A minibinder for a CULT domain-containing protein from Myxococcota

The target, a CULT domain-containing protein or one domain of it, has the sequence: MLLDRERDRRSAPATIDKTADDEGEHSLVCIVCEHRISDTSHRIEMAGAHEHTFVNPNGIVHHIGCFNAAPGCGYVGDTETAFSWFPGWTWQVAVCGKCRALVGWIFRNAGEQFHGLILAALRET

The starting design, a helical minibinder of 94 residues, has the sequence: MDEEKKRQFRNQIAGFYLALTGDAEGAREAKRIADENPDDILELIRLFRDEFEPGSPGARAFDVLEELYETYEEDPDGFEEAFLEYLAKLARMQ

Modelled complex:
């Protein structure tokens, strides 16, 4: 498990300085239909890292990045409380708002939220 | 099933393949092929399944998707709901 109790005190309000590597923000678009999902200014760290690799019990690998906003997403299905990658956070499937392809999950806790977006589902432009 | 729902399913199935493999080129290619034959969602599912090694986690995931589609063949909202429930189960961690 990459997560510990420090996650409950969210380090994320102090968003990672995303401009250290860029002269400006770059769009992150859906790889299937090019709908804008988010951008590089929304990258954050959760549990000490931006990127996480999770393997579920069926051997499926998810490689995600954490984002404080993903305005291009739609959300589908019920909010789930069990078996979250980020303990204490509920989660819901996030899809591209235009083509509805899976792009990740939204995580929520006490009025706060972030997205775990599947990095392979996004293209930086 | 109306044409918009079929297009939605083709995109969702291609996105699922991408999420399992990280293969954006394969997902775009299969979607392009499916857009040329829009009424055959089941064939799209089988096309993606055949890209995986038999018995692999990806092949098993697409076997489940094929079964869901066949179970809900005249109930597209039921298929989408069942597919989303399956996606939720795949997100669960240890």
């Amino acid at each position: 498990m990459l997560l510990d109790r420090e996650r409950d005190r969210r380090s994320a309000p102090a968003t990672i300085d995303k401009t250290a590597d860029d002269e400006g923000e770059h769009s992150l678009v859906c790889i299937v239909c090019e709908h804008r999902i988010s951008d590089t200014s929304h990258r954050i760290e959760m549990a000490g890292a931006h990127e996480h690799t999770f393997v579920n019990p069926n051997g499926i690998v998810h490689h995600i990045g954490c984002f404080n906003a993903a305005p291009g997403c739609g959300y589908v299905g019920d909010t789930e409380t069990a078996f979250s990658w980020f303990p204490g956070w509920t989660w819901q499937v996030a899809v591209c708002g235009k083509c509805r392809a899976l792009v990740g999950w939204i995580f929520r806790n006490a009025g706060e939220q972030f997205h775990g977006l599947i990095l392979a589902a996004l293209r930086e432009t | 099933m109306d044409e918009e729902k079929k297009r939605q399913f083709r995109n969702q199935i291609a996105g699922f393949y991408l999420a399992l493999t990280g293969d954006a080129e394969g997902a775009r290619e299969a979607k392009r092929i499916a857009d040329e034959n829009p009424d055959d969602i089941l064939e799209l599912i089988r096309l993606f399944r055949d890209e995986f090694e038999p018995g692999s986690p990806g092949a098993r995931a697409f076997d489940v998707l094929e079964e869901l589609y066949e179970t809900y063949e005249e109930d597209p909202d039921g298929f989408e709901e069942a597919f989303l429930e399956y996606l939720a189960k795949l997100a669960r961690m240890q």

The site includes the target's aromatic F83, W85, W91 and W105, its aliphatic I31, V32, V76, L102, A120 and A121, and a loop bearing C99 and R100. The binder approaches mainly with helix 1, helix 5 and its C-terminal tail. All structures and outcomes here are computed, not measured, and each effect comes from comparing predicted interfaces. Every mutant is built on the running best, initially the starting design, and judged against it.

A change is made to the binder: L18G/G22E. The predicted outcome is a large decline in binding. The binder's L18, in helix 1, rests against target I31, A120 and A121, while its loop residue G22 only grazes A120. The mutant has no reliable bound arrangement. Glycine removes a nonpolar side chain and glutamate adds charge nearby, so either could be responsible.

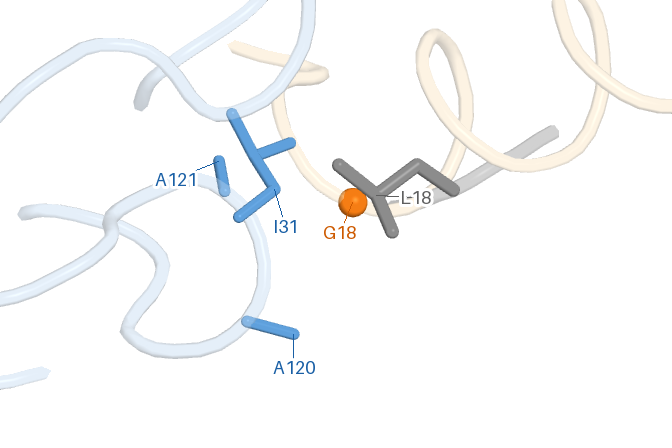
L18G laid onto the earlier design's pose near target I31, A120 and A121, with the old side chain gray, the new one orange and target residues blue. The close-ups each come from a single predicted structure, whose polar contacts are dashed; the text follows the consensus of the predictions, so the two can differ.

Put simply, L18P/L87I is predicted to make the binder stick much less tightly. Again no dependable complex emerges. Proline lacks the amide hydrogen that a helix needs and may distort helix 1. Isoleucine also reshapes binder position 87 in helix 5, where leucine meets target L102.

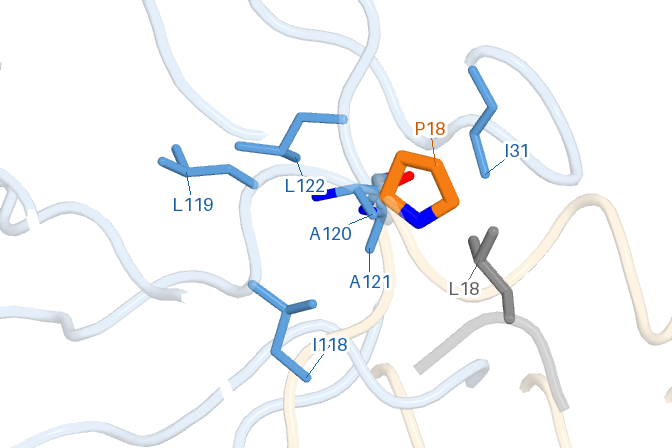
L18P laid onto the earlier design's pose near target I31, A120 and A121.

Relative to the running best, N11Q makes a far better predicted binder. Both amides, in helix 1, lie against target V32 and C99, but elsewhere binder L84 gains target R100 and binder A91 gains target L102. Glutamine is longer and more favorable in a helix, which may help seat the whole binder. N11Q is carried forward.

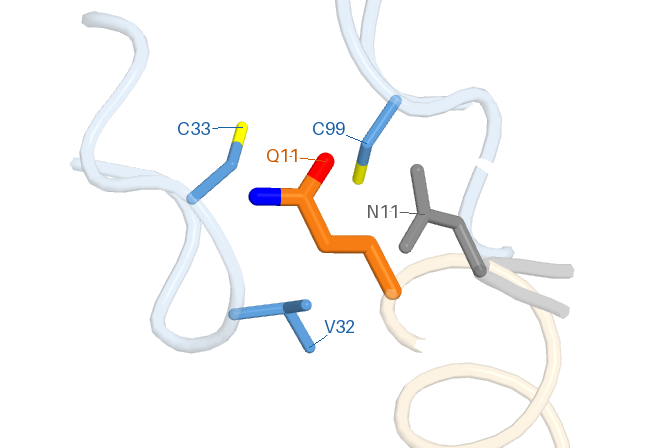
N11Q with target V32, C33 and C99.

The computed outcome of R92Y for engagement of the target is a loss. The binder's tail arginine forms a salt bridge with target E80, lies against target W91 and makes a backbone hydrogen bond to target N56. Tyrosine trades these for target P57 and F83, and binder A91 loses its backbone bond to target W105. The uncharged ring apparently settles the tail less well.

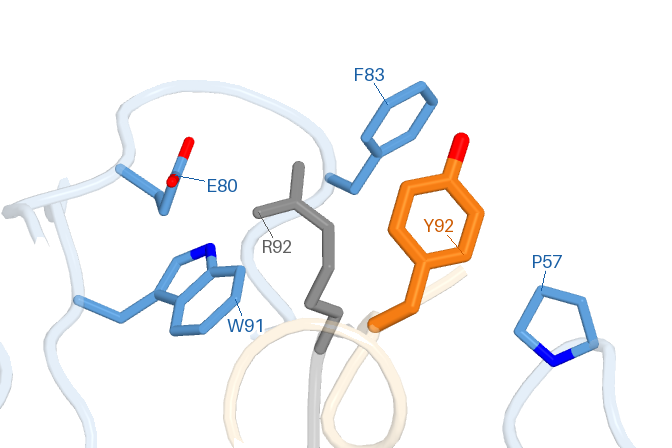
R92Y with target P57, E80, F83 and W91.

Swapped into the running best, A27N impairs predicted binding. The binder's A27, in helix 2, brushes target I31 and A120, whereas asparagine brushes only I31. Binder L18 also leaves target A120 and A121, suggesting that the larger, polar side chain disturbs this nonpolar patch.

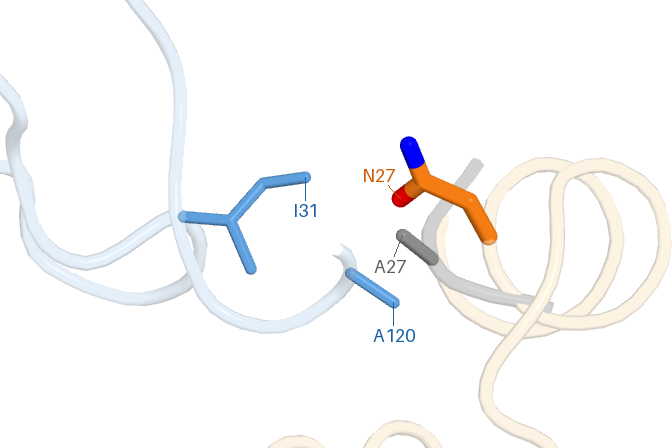
A27N with target I31 and A120.

The binder is changed by Q11R/Y86L, and modelled binding declines. Arginine at binder position 11 keeps target V32 and exchanges C99 for C33, but brings its positive charge close to target K98. Repulsion is a plausible cause. Binder position 86, in helix 5, has no persistent target contact with either residue, though it could act indirectly.

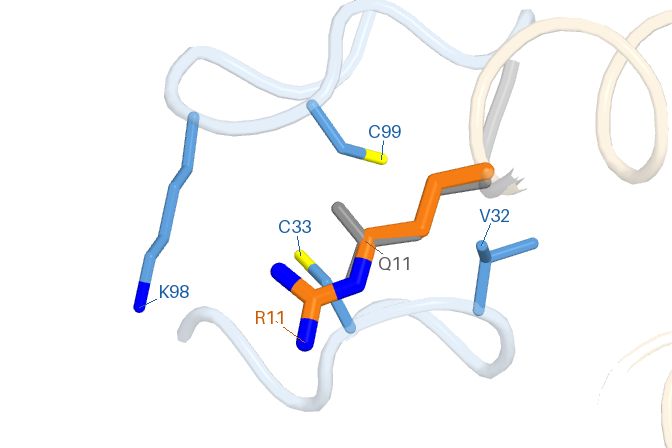
Q11R with target V32, C33, K98 and C99.

L20N/Q94N is predicted to make the binder stick more tightly. Binder position 20, in helix 1, largely withdraws from target I60, and the shortened terminal residue keeps target F83 but releases P57. Elsewhere binder A24, P57 and F83 gain target A120, N58 and R100 respectively, although binder L87 and L90 lose contacts. The benefit may come from this resettling and cannot be assigned to either replacement. Both are carried forward.

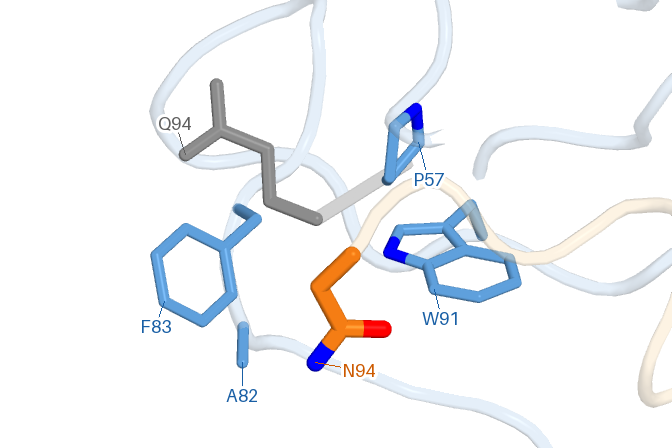
Q94N with target P57, A82, F83 and W91.

Against the running best, P57D/M93W gives a much poorer predicted binder. Binder position 57, in helix 4, touches target N58 with either side chain. The tail's M93 nestles among target S84, W85, W91, W105 and F107, whereas tryptophan reaches only target P57, and binder R92 loses its salt bridge. Flexible, sulfur-bearing methionine suits aromatic surroundings, where a rigid indole may be too bulky.

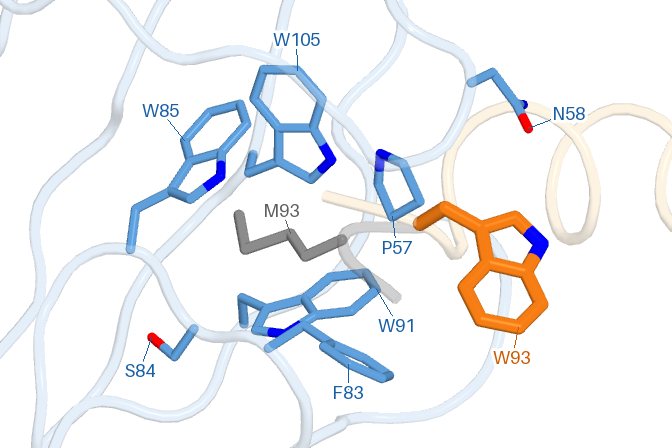
M93W with target P57, W85, W91 and W105.

For L18H/N20D, the computed outcome is a large loss of engagement. No trustworthy complex is obtained. Histidine puts a polar ring where the binder's leucine covers target I31, A120 and A121, and aspartate adds charge near target I60. Either could be unwelcome beside nonpolar residues.

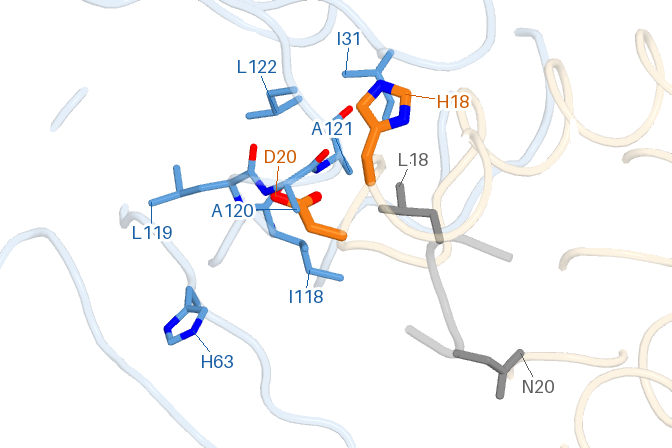
L18H/N20D laid onto the earlier design's pose near target I31, A120 and A121.

Introduced into the running best, Q12V/A24S severely impairs predicted binding. The binder's Q12, in helix 1, hydrogen bonds to the backbone of target C99, while valine makes no lasting contact and may be too short to reach that loop. Serine at binder position 24, in helix 2, keeps alanine's contact with target A120, but binder L18 loses target I31.

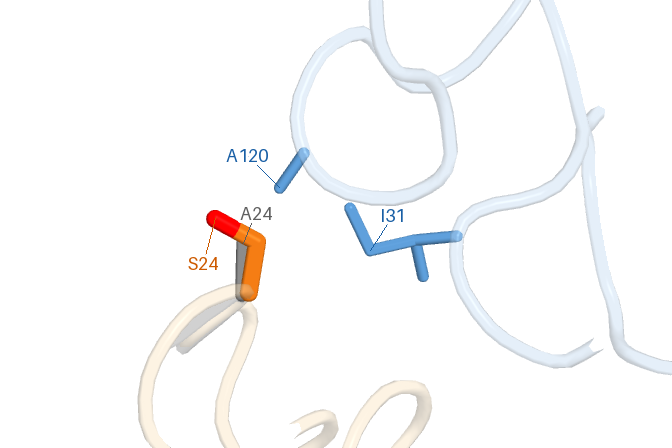
A24S with target I31 and A120.

The binder receives M93P/N94Q, and predicted binding is about unchanged. Proline keeps target W85, W91 and W105, gives up packing against S84 and F107, and adds a backbone hydrogen bond to W85. Glutamine bonds to the backbone of target F83 and S84. These new bonds may offset the lost packing, and the running best stands.

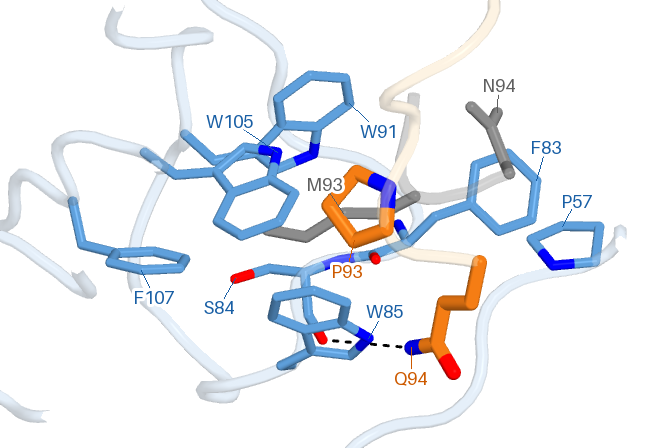
M93P/N94Q with target F83, S84, W85, W91, W105 and F107.

R92G is expected to make the binder stick less tightly. Removing the arginine side chain forfeits the salt bridge to target E80 and the contact with target W91. Binder G92 and L90 gain backbone hydrogen bonds to target N56, and L90 another to N58, but these apparently do not compensate.

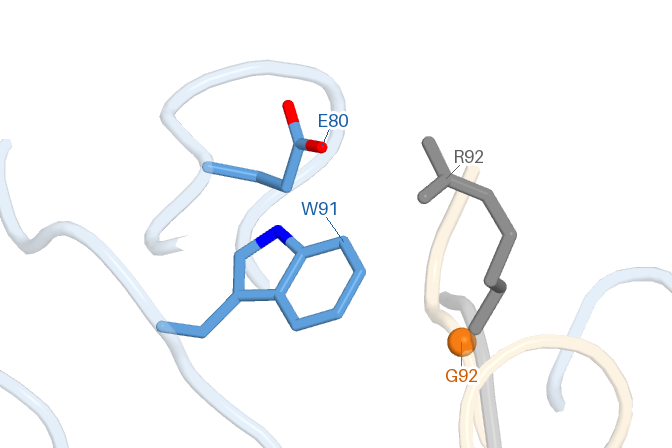
R92G with target E80 and W91.

Relative to the running best, A19P makes a far poorer predicted binder. Alanine and proline both touch target L102 from helix 1, but binder Q12 loses its bond to target C99 and binder F83 leaves target R100. Proline probably strains the helix, with effects beyond its own position.

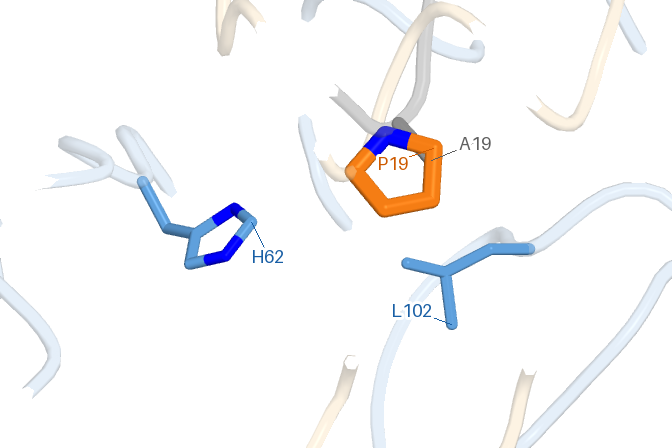
A19P with target H62 and L102.

The modelled outcome of G22E/A91V for engagement is a loss. Glutamate at binder position 22 reaches target V61. Valine at position 91, in helix 5, retains target V93, L102 and W105 and adds H62, but lacks alanine's backbone hydrogen bond to W105. Its extra bulk may hold the backbone away, though the glutamate could also contribute.

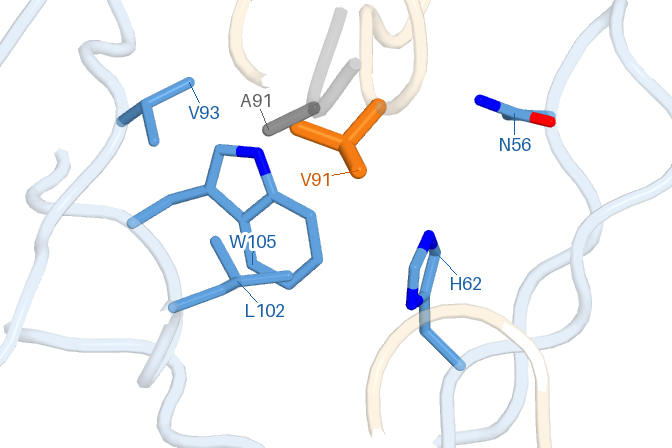
A91V with target H62, V93, L102 and W105.

Swapped into the running best, Q12M/R92G boosts predicted binding. Methionine exchanges the hydrogen bond to target C99 for packing against target R100, while glycine again gives up the salt bridge to target E80. Binder Q11 gains target C33 and binder L87 regains target L102, although binder L18 leaves target I31. Since R92G alone is unfavorable on the same background, the gain points to Q12M, whose long nonpolar chain may suit the aliphatic stem of R100. Both replacements are carried forward.

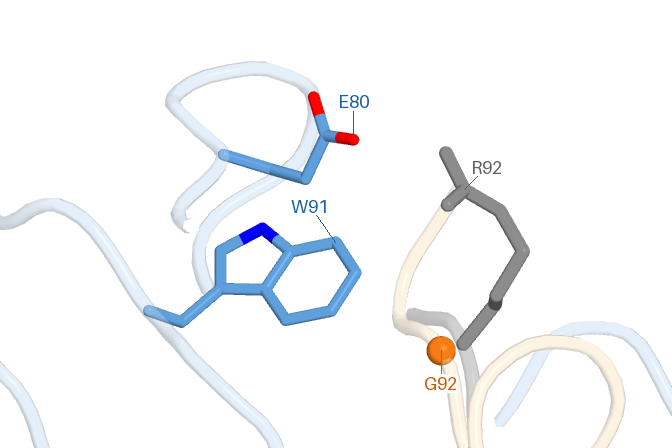
R92G with target E80 and W91.

A change is made in helix 5 of the binder: L87I/A88V. Predicted binding declines. Isoleucine keeps target L102, and valine extends alanine's contact with target V76 to G77 and V93. However, binder L84 loses target V76 and binder Q11 loses target C33. Adjacent beta-branched residues may fit the helix poorly and displace their neighbors.

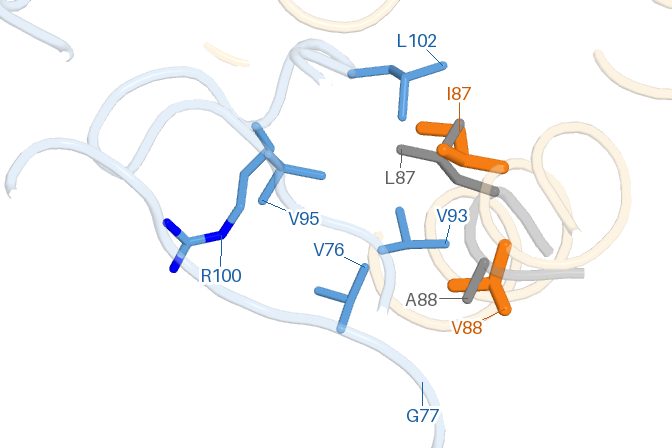
L87I/A88V with target V76, G77, V93 and L102.

Put simply, D2S/L18I is predicted to loosen the binder's hold. Binder position 2, near the N terminus, has no stable target contact before or after. Binder L18 rests on target A121, whereas isoleucine only skims I31, V32, A120 and A121. Side-chain shape may matter here as well as hydrophobicity, though D2S cannot be excluded.

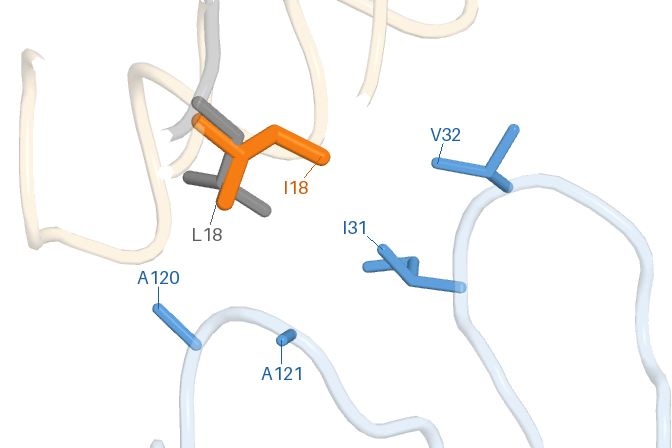
L18I with target I31, V32, A120 and A121.

Compared with the running best, E43D makes a poorer predicted binder. Neither acid, in helix 3 of the binder, has a lasting target contact. Binder M12 loses target R100 and binder L87 loses target L102, while other contacts appear. Aspartate is less favorable in helices, but the contacts offer no direct explanation.

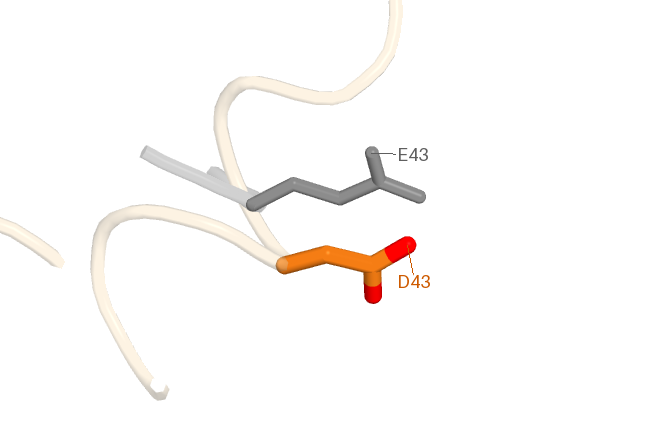
E43D, with no target residue close enough to be drawn.

The computed outcome of Q8F/M93Q for engagement is a large loss. Binder position 8, in helix 1, stays at the fringe of the target's C99 loop. Glutamine at position 93 bonds to the backbone of target W85 and retains W85, W91 and F107, but loses F83, S84 and W105. Binder M12 also shifts from target R100 to A101. A polar amide may be a poor match for the aromatic cluster, although Q8F is not tested separately.

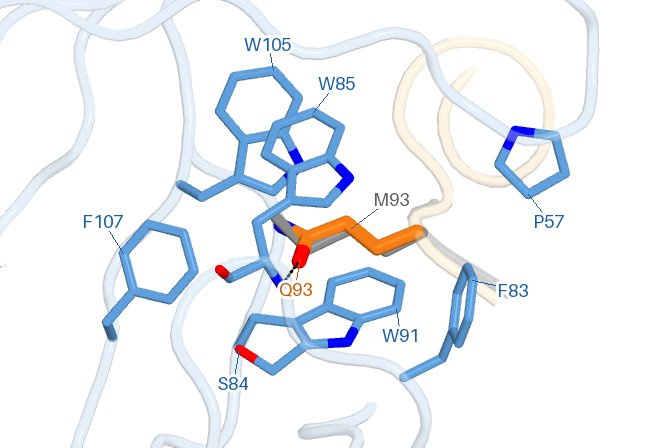
M93Q with target F83, S84, W85, W91, W105 and F107.

The overall best design carries N11Q/Q12M/L20N/R92G/Q94N. It is predicted to bind far better than the starting design, with a confidently modelled interface. Its sequence is: MDEEKKRQFRQMIAGFYLANTGDAEGAREAKRIADENPDDILELIRLFRDEFEPGSPGARAFDVLEELYETYEEDPDGFEEAFLEYLAKLAGMN

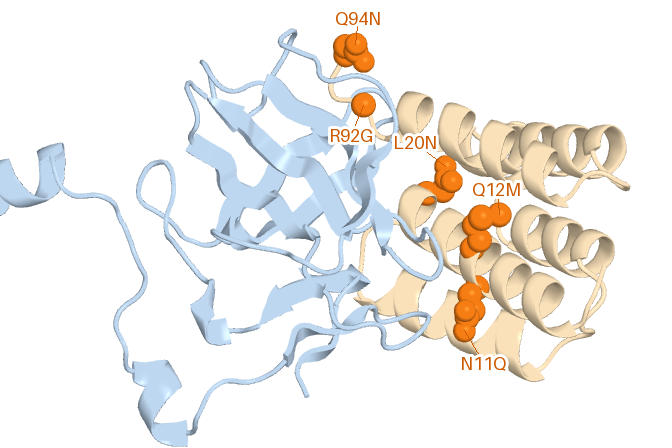
The whole final complex, with the target pale blue, the binder pale orange and the side chains that differ from the start as orange spheres.

On helix 1 of the binder, the predictions favor neutral glutamine at position 11 against target V32, C33 and C99, and long, nonpolar methionine at position 12 against target R100. They favor keeping binder L18 by target A121 and binder A19 by target L102. On helix 5, binder E80 pairs with target R100, binder L84 and A88 cover target V76, and binder L87 meets target L102. The small binder A91 leaves room for a backbone hydrogen bond to target W105.

In the tail, the predictions favor methionine at binder position 93 within the target's cluster of F83, W85, W91, W105 and F107, with proline an equal alternative when accompanied by N94Q. Arginine at binder position 92 outperforms tyrosine and glycine as single replacements, yet the best design does without its salt bridge.

The predictions disfavor proline within helix 1, asparagine at binder position 27 and aspartate at 43. On the weaker evidence of paired replacements, they also disfavor replacing L18, positive charge near target K98, beta-branched residues at binder positions 12, 87, 88 and 91, and tryptophan or glutamine at 93.